Q: What is the target?

A: It is a DUF2288 domain-containing protein from Burkholderiales, or possibly one domain of it. The site of interest is a helical surface that mixes hydrophobic and polar side chains.

Q: Here is the target sequence: MSKLQLTATDILRSRLNQETARLPFAELFRHFAAGSVVLVADGLDLVEVAVQFSQDNKTQVAQWMESGKIARASDQDAQKWVDQAQELWAVVVSPWVLVQENKASA

And here is the starting binder, a 113-residue nanobody: QVQLQESGGGLVQAGGSLRLSCAASGNPFSIKYSGWYRQAPGKEREFVAAITRRSIKAYADSVKGRFTISRDNAKNTVYLQMNSLKPEDTAVYYCASDVYDYWGQGTQVTVSS

Backbone model:
Amino acid sequence: MSKLQLTATDILRSRLNQETARLPFAELFRHFAAGSVVLVADGLDLVEVAVQFSQDNKTQVAQWMESGKIARASDQDAQKWVDQAQELWAVVVSPWVLVQENKASA
Amino acid sequence: QVQLQESGGGLVQAGGSLRLSCAASGNPFSIKYSGWYRQAPGKEREFVAAITRRSIKAYADSVKGRFTISRDNAKNTVYLQMNSLKPEDTAVYYCASDVYDYWGQGTQVTVSS
Repeated sequence: MSKLQLTATDILRSRLNQETARLPFAELFRHFAAGSVVLVADGLDLVEVAVQFSQDNKTQVAQWMESGKIARASDQDAQKWVDQAQELWAVVVSPWVLVQENKASA
Repeated sequence: QVQLQESGGGLVQAGGSLRLSCAASGNPFSIKYSGWYRQAPGKEREFVAAITRRSIKAYADSVKGRFTISRDNAKNTVYLQMNSLKPEDTAVYYCASDVYDYWGQGTQVTVSS
């Protein structure tokens, strides 16, 4: 068991949590236009999803996509967020911007 | 690789109208987002309006109903139609693109009372 693996994941989680912010969708609009915005369902922990994206966990990400728990934001999502002046919780895992309408408590 | 040229600024009386243009050259097919921002003296640059390639539009609350963003794909140009102008709309207006954080040089809009 690697000491660095446990320490690296804890540091990563803390950093992604600190970088998570609540922003108006207007500030994310250009990222949506680029196809880079991923909507995370209310039942998932946004920061934990960001950890798995950052660690390139393709299996977990594929399972979430297949089950509909995450998806690229649609035009309908974007139109709703514009119309409602919606704020979203957001965290960047380049090239993705992961967003959630109602952040789940850890 | 993408170049943005703003035009259409000037001096106008309150209640008047102006149309700003943002012409793109180089490789404009890569542009997915076009936005207008403005900066008044002593203030931070603020969002005004944006349009996506699929013509989804967004506006700042302060300009809704008065400003309209549109695009002409044949001319690779994005427009900002500004009606019912107020002195508080006075600013340098910048066009921006999503691809490389490209900004134009800005065009001055001055609204006198």

How should I read the trials?

A: Structures and outcomes alike are computed, with nothing measured in a lab. Mutations are always in the binder, and numbering runs sequentially along each chain. The starting design has no reliable predicted placement on the target.

Q: Is the R54G+I56V variant predicted to outperform the starting design at binding?

A: Yes, by a large margin. Both mutations lie in CDR2, and the binder now has a defined pose. V56 nestles against target F29, F32, D75, A78 and Q79, while G54 only grazes target D75. Smaller side chains may let the loop settle against the helices, though neither mutation can be credited alone. Both are carried forward.

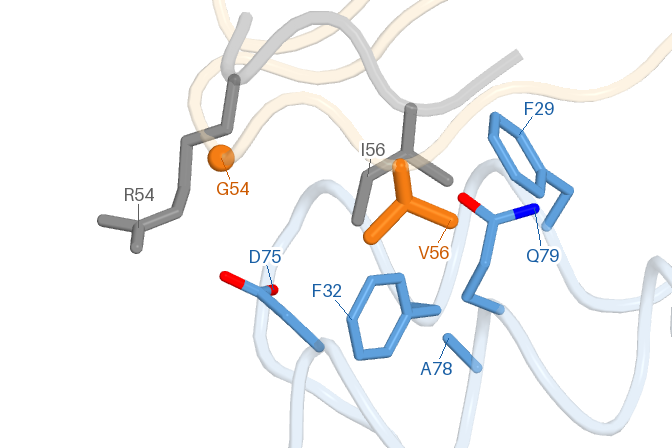
R54G+I56V with target F29, F32, D75, A78 and Q79, showing old side chains in gray, new ones in orange and target residues in blue. Throughout, dashed lines are the polar contacts of just the one model drawn; the text follows the consensus of the predictions, so the two can differ.

Q: With A58L+V99G added, is predicted binding tighter or looser?

A: Tighter, and both mutations are kept. In CDR2, A58 touches target F29 and V82, and the longer leucine also reaches target A26, plausibly covering this hydrophobic patch more fully. In CDR3, V99 has no lasting contact and G99 just brushes target R30, so its share is unclear.

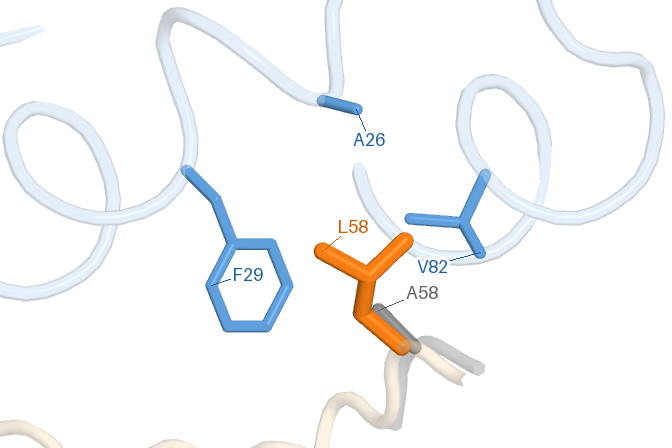
A58L with target A26, F29 and V82.

Q: Tell me plainly whether Y33R+V56I helps or harms predicted binding.

A: It harms it greatly, leaving no dependable pose. In the best design so far, Y33 of CDR1 lies against target F29, R30 and A33. An arginine there might repel target R30, and isoleucine might crowd the space that binder V56 fills. Either could be responsible, and neither is kept.

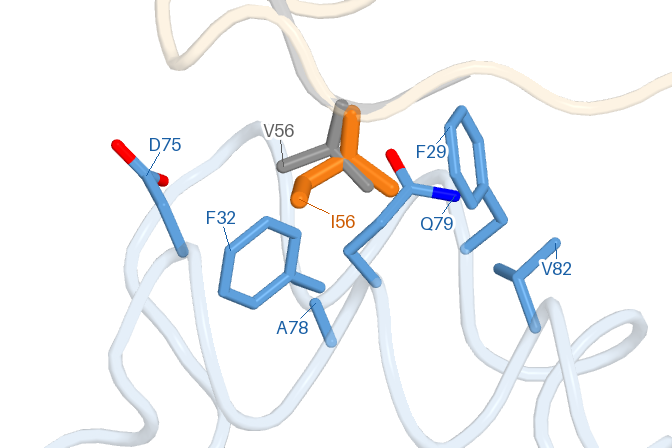
V56I laid onto the earlier design's pose, with target F29, F32, D75, A78, Q79 and V82.

Q: Would Y33S+G54Y strengthen the modelled grip?

A: No, it weakens it sharply, and the binder's placement becomes uncertain. Serine removes the ring that meets target F29, R30 and A33, while tyrosine adds bulk where G54 skims target D75. Lost packing and a disturbed loop are both plausible causes.

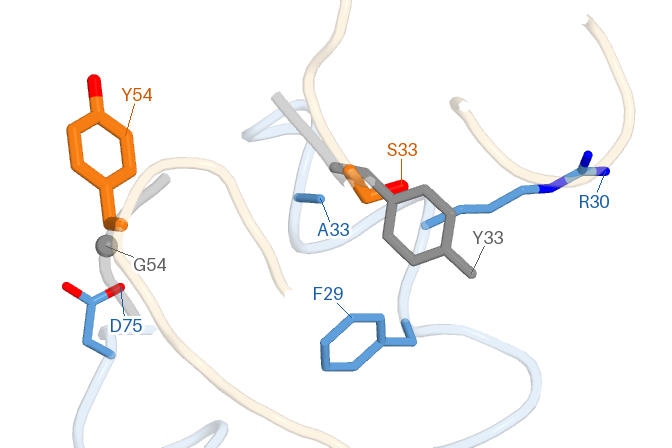
Y33S+G54Y with target F29, R30, A33 and D75.

Q: Does Y33D+K57L outperform the best design so far in predicted binding?

A: No, it underperforms badly, with no trustworthy pose. Aspartate seems a poor substitute for a ring resting on target F29 and A33. In CDR2, K57 has a backbone hydrogen bond to target Q79, which leucine could in principle retain, but K57L may still contribute to the loss.

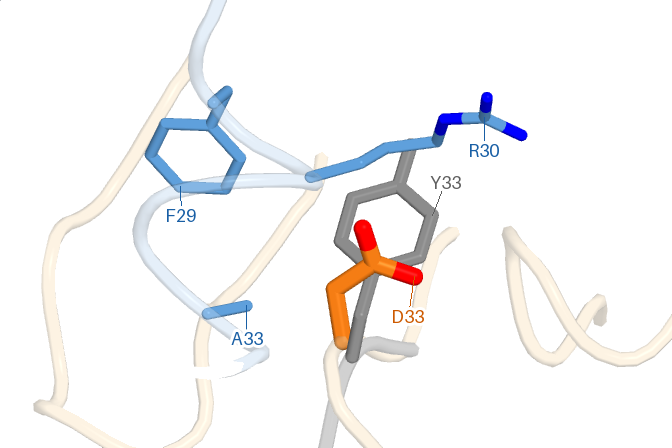
Y33D laid onto the earlier design's pose, with target F29, R30 and A33.

Q: Is S34T+K57T expected to bind more tightly or more loosely?

A: More tightly, and both mutations join the best design so far. Binder position 34, in CDR1, has no consistent target contact before or after, and T57 keeps the backbone hydrogen bond to target Q79. Elsewhere, Y100 in CDR3 gains a hydrogen bond to target R30. The effect looks indirect: perhaps the beta-branched threonines steady the strands supporting the loops.

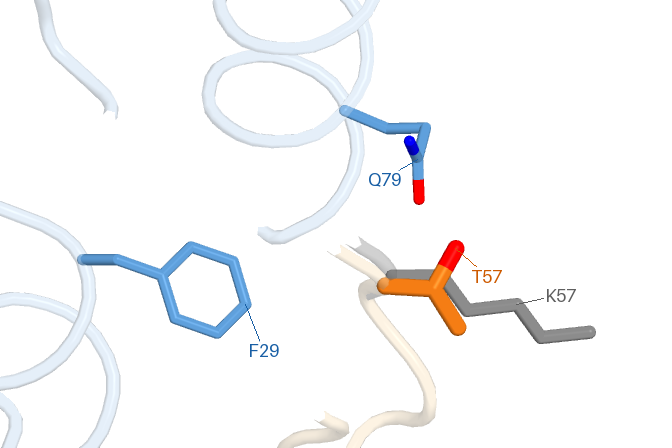
K57T with target F29 and Q79.

Q: Does T52V+Y100S help or harm computed binding?

A: It harms it. In CDR2, V52 meets target F29, F32 and A33 just as threonine does, but S100 loses the tyrosine's hydrogen bond and packing with target R30, a likely cost. Binder R53 gains a salt bridge and binder S55 a hydrogen bond, both with target D75, yet these do not compensate.

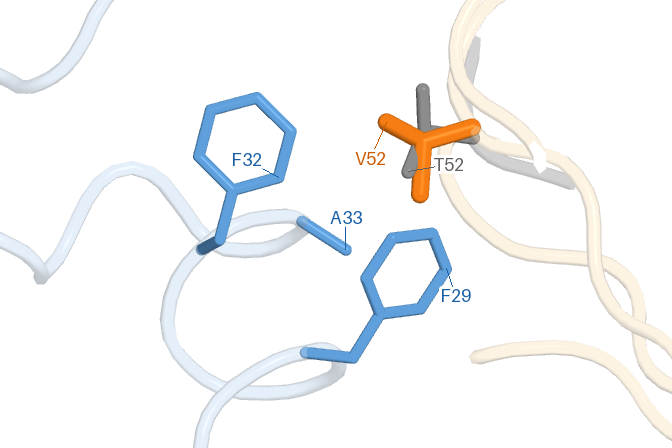
T52V with target F29, F32 and A33.

Q: Would A50V+Y100F strengthen the predicted hold on the target?

A: No, it weakens it. Phenylalanine lacks tyrosine's hydroxyl, and F100 loses both the hydrogen bond and the packing with target R30. In CDR2, V50 touches target F29 as alanine does, but binder Y33 loses its contact with that ring. The extra bulk may disturb neighboring packing, though the two effects cannot be separated.

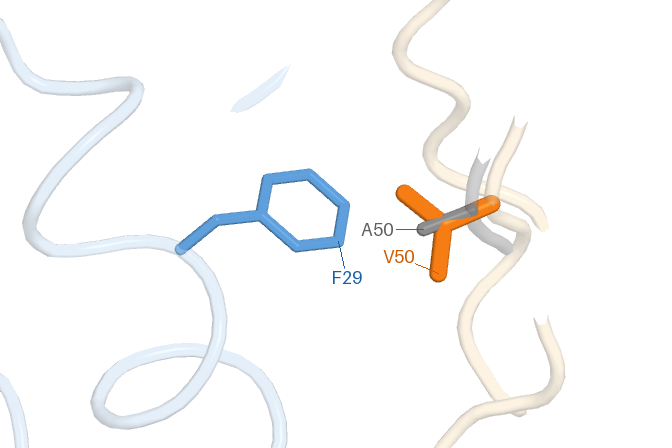
A50V with target F29.

Q: Is G54E+Y100A predicted to outperform the best design so far?

A: No, it falls far short. Where glycine hardly reaches target D75, E54 presses against it, bringing two negative charges together. Binder A100 also gives up the tyrosine's contacts with target R30. Repulsion and lost contact probably add up.

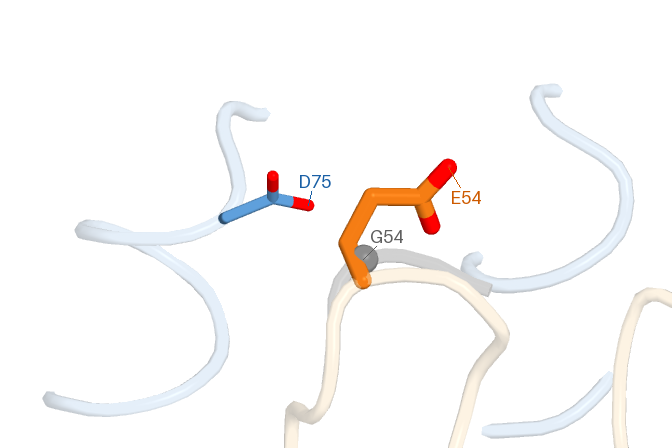
G54E with target D75.

Q: Does K32R+L58Y make modelled binding tighter or looser?

A: Looser. In CDR1, R32 keeps the lysine's contact with target A34 and adds a hydrogen bond to its backbone. Binder Y58 touches target A26, F29 and V82, as leucine does. The contacts do not explain the decline, although a rigid ring may fit that patch less well.

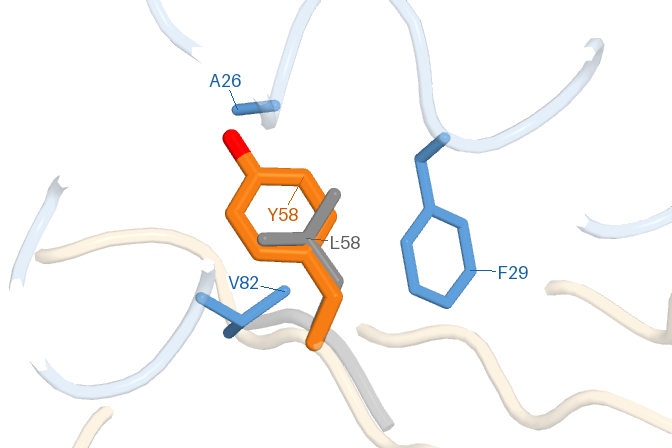
L58Y with target A26, F29 and V82.

Q: Plainly, does A50Y+T52V help or harm in the prediction?

A: It harms severely, and no clear pose emerges. Binder A50 and T52 both adjoin target F29, with T52 also meeting target F32 and A33. Since V52 preserves those contacts in an earlier trial, crowding by the much larger tyrosine is the likelier cause.

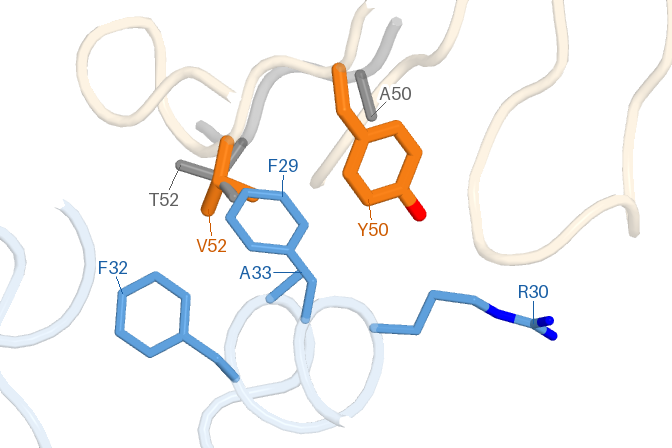
A50Y+T52V with target F29, R30, F32 and A33.

Q: Would T52V+T57L be expected to strengthen the grip?

A: No, the predicted grip is much weaker. Binder V52 retains the contacts with target F29, F32 and A33, and L57 retains the backbone hydrogen bond to target Q79, but binder V56 no longer rests on that glutamine. Replacing both threonines may shift CDR2, though so small a contact change hardly explains so large a drop.

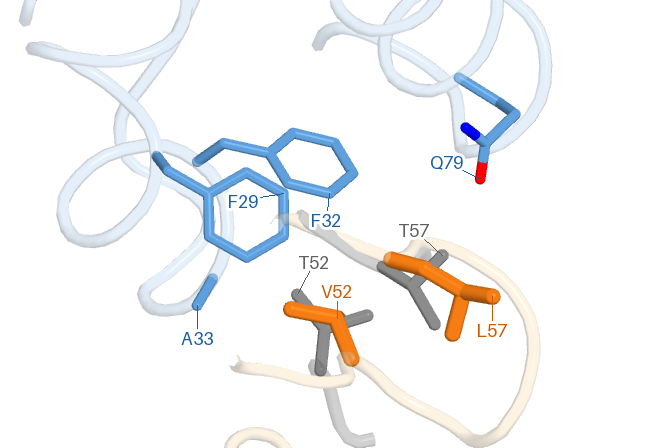
T52V+T57L with target F29, F32, A33 and Q79.

Q: Does T57I+L58M outperform the best design so far at computed binding?

A: No, they perform about alike, so the binder keeps T57 and L58. I57 preserves the backbone hydrogen bond to target Q79, and M58 covers target A26, F29 and V82 as before. Isoleucine is beta-branched like threonine, and methionine is hydrophobic and close to leucine in size, which may explain the tolerance.

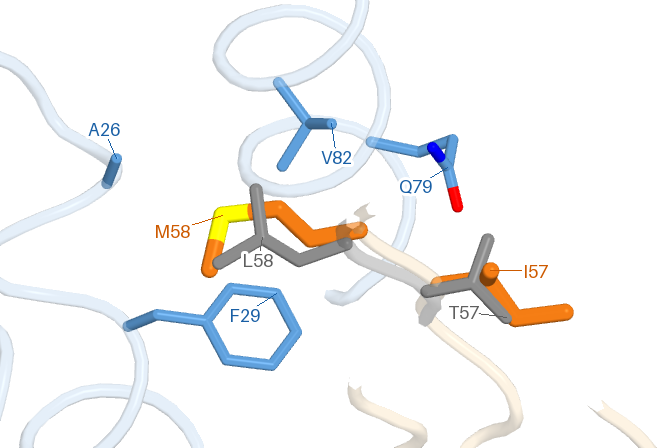
T57I+L58M with target A26, F29, Q79 and V82.

Q: Is G54Y+Y100D predicted to bind more tightly or more loosely?

A: Far more loosely. Binder D100 forms a salt bridge with target R30 in place of the tyrosine's hydrogen bond and packing, while Y54, like glycine, scarcely touches target D75. A charge pair may not replace what the tyrosine provides, or the loop may need glycine's backbone freedom at position 54.

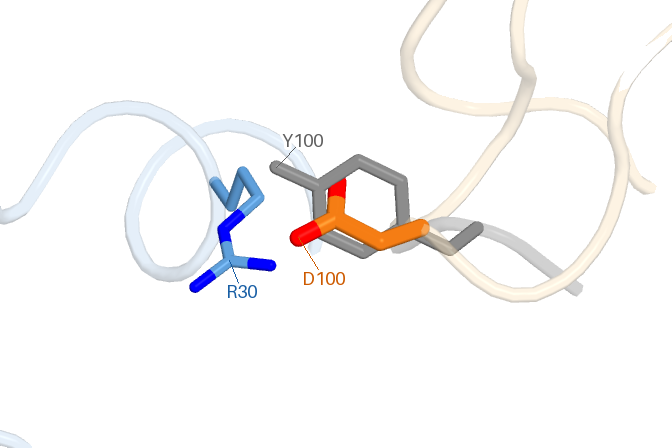
Y100D with target R30.

Q: Tell me whether L58F+Y100W helps or harms modelled binding.

A: It harms it greatly, and the binder cannot be placed with confidence. Phenylalanine replaces the leucine lying on target A26, F29 and V82, and tryptophan replaces the tyrosine bonded to target R30. Both are larger and may fit poorly, but without a pose that remains a guess.

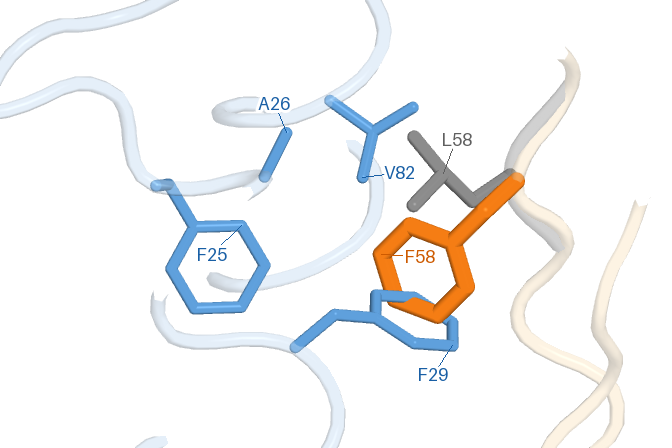
L58F laid onto the earlier design's pose, with target F25, A26, F29 and V82.

Q: Would A50I+G54M strengthen the predicted grip?

A: No, it weakens it drastically, leaving no settled pose. Both mutations enlarge small binder residues: A50 against target F29, and G54 near target D75. Every trial that enlarges either one fares worse, suggesting a need for small residues, though each includes a second mutation.

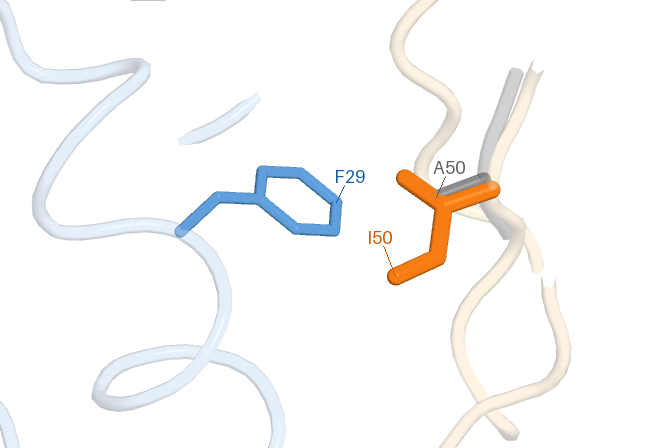
A50I with target F29.

Q: Which design comes out best overall?

A: The one carrying S34T+R54G+I56V+K57T+A58L+V99G. It is predicted to bind far better than the start, and its interface is modelled with confidence.

Its sequence is: QVQLQESGGGLVQAGGSLRLSCAASGNPFSIKYTGWYRQAPGKEREFVAAITRGSVTLYADSVKGRFTISRDNAKNTVYLQMNSLKPEDTAVYYCASDGYDYWGQGTQVTVSS

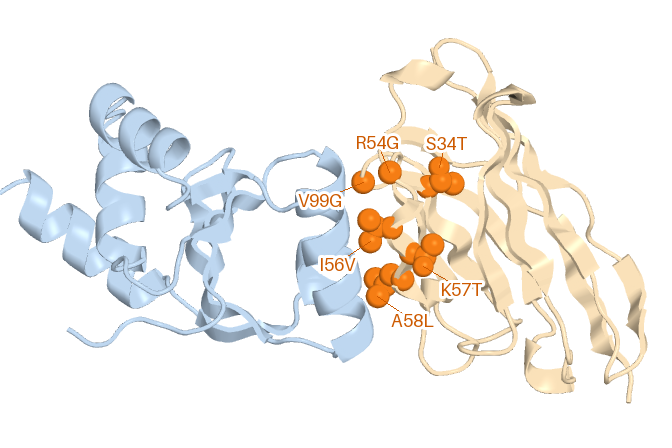
The whole final complex, with the target in pale blue, the binder in pale orange and side chains that differ from the start as orange spheres.

Q: What does this target want from a binder?

A: The predictions favor close packing around target F29, supplied by binder Y33, A50, T52, V56 and L58. That means an aromatic ring at 33, a very small side chain at 50, threonine at 52, a compact valine at 56, and leucine or perhaps methionine at 58, reaching target A26 and V82.

Around that core, they favor binder Y100 for both packing and hydrogen bonding with target R30, binder K32 against target A34, and glycine at binder position 54. Binder position 57 meets target Q79 through a backbone hydrogen bond and seems to suit a beta-branched residue.

They disfavor added bulk at binder positions 50, 54 and 56, aromatic rings at 58, leucine at 57, a negative charge beside target D75, and replacing either interface tyrosine. Because the mutations come in pairs, these preferences are inferences. An extra hydrogen bond or salt bridge does not by itself signal better predicted binding, since several variants gain one and still fare worse.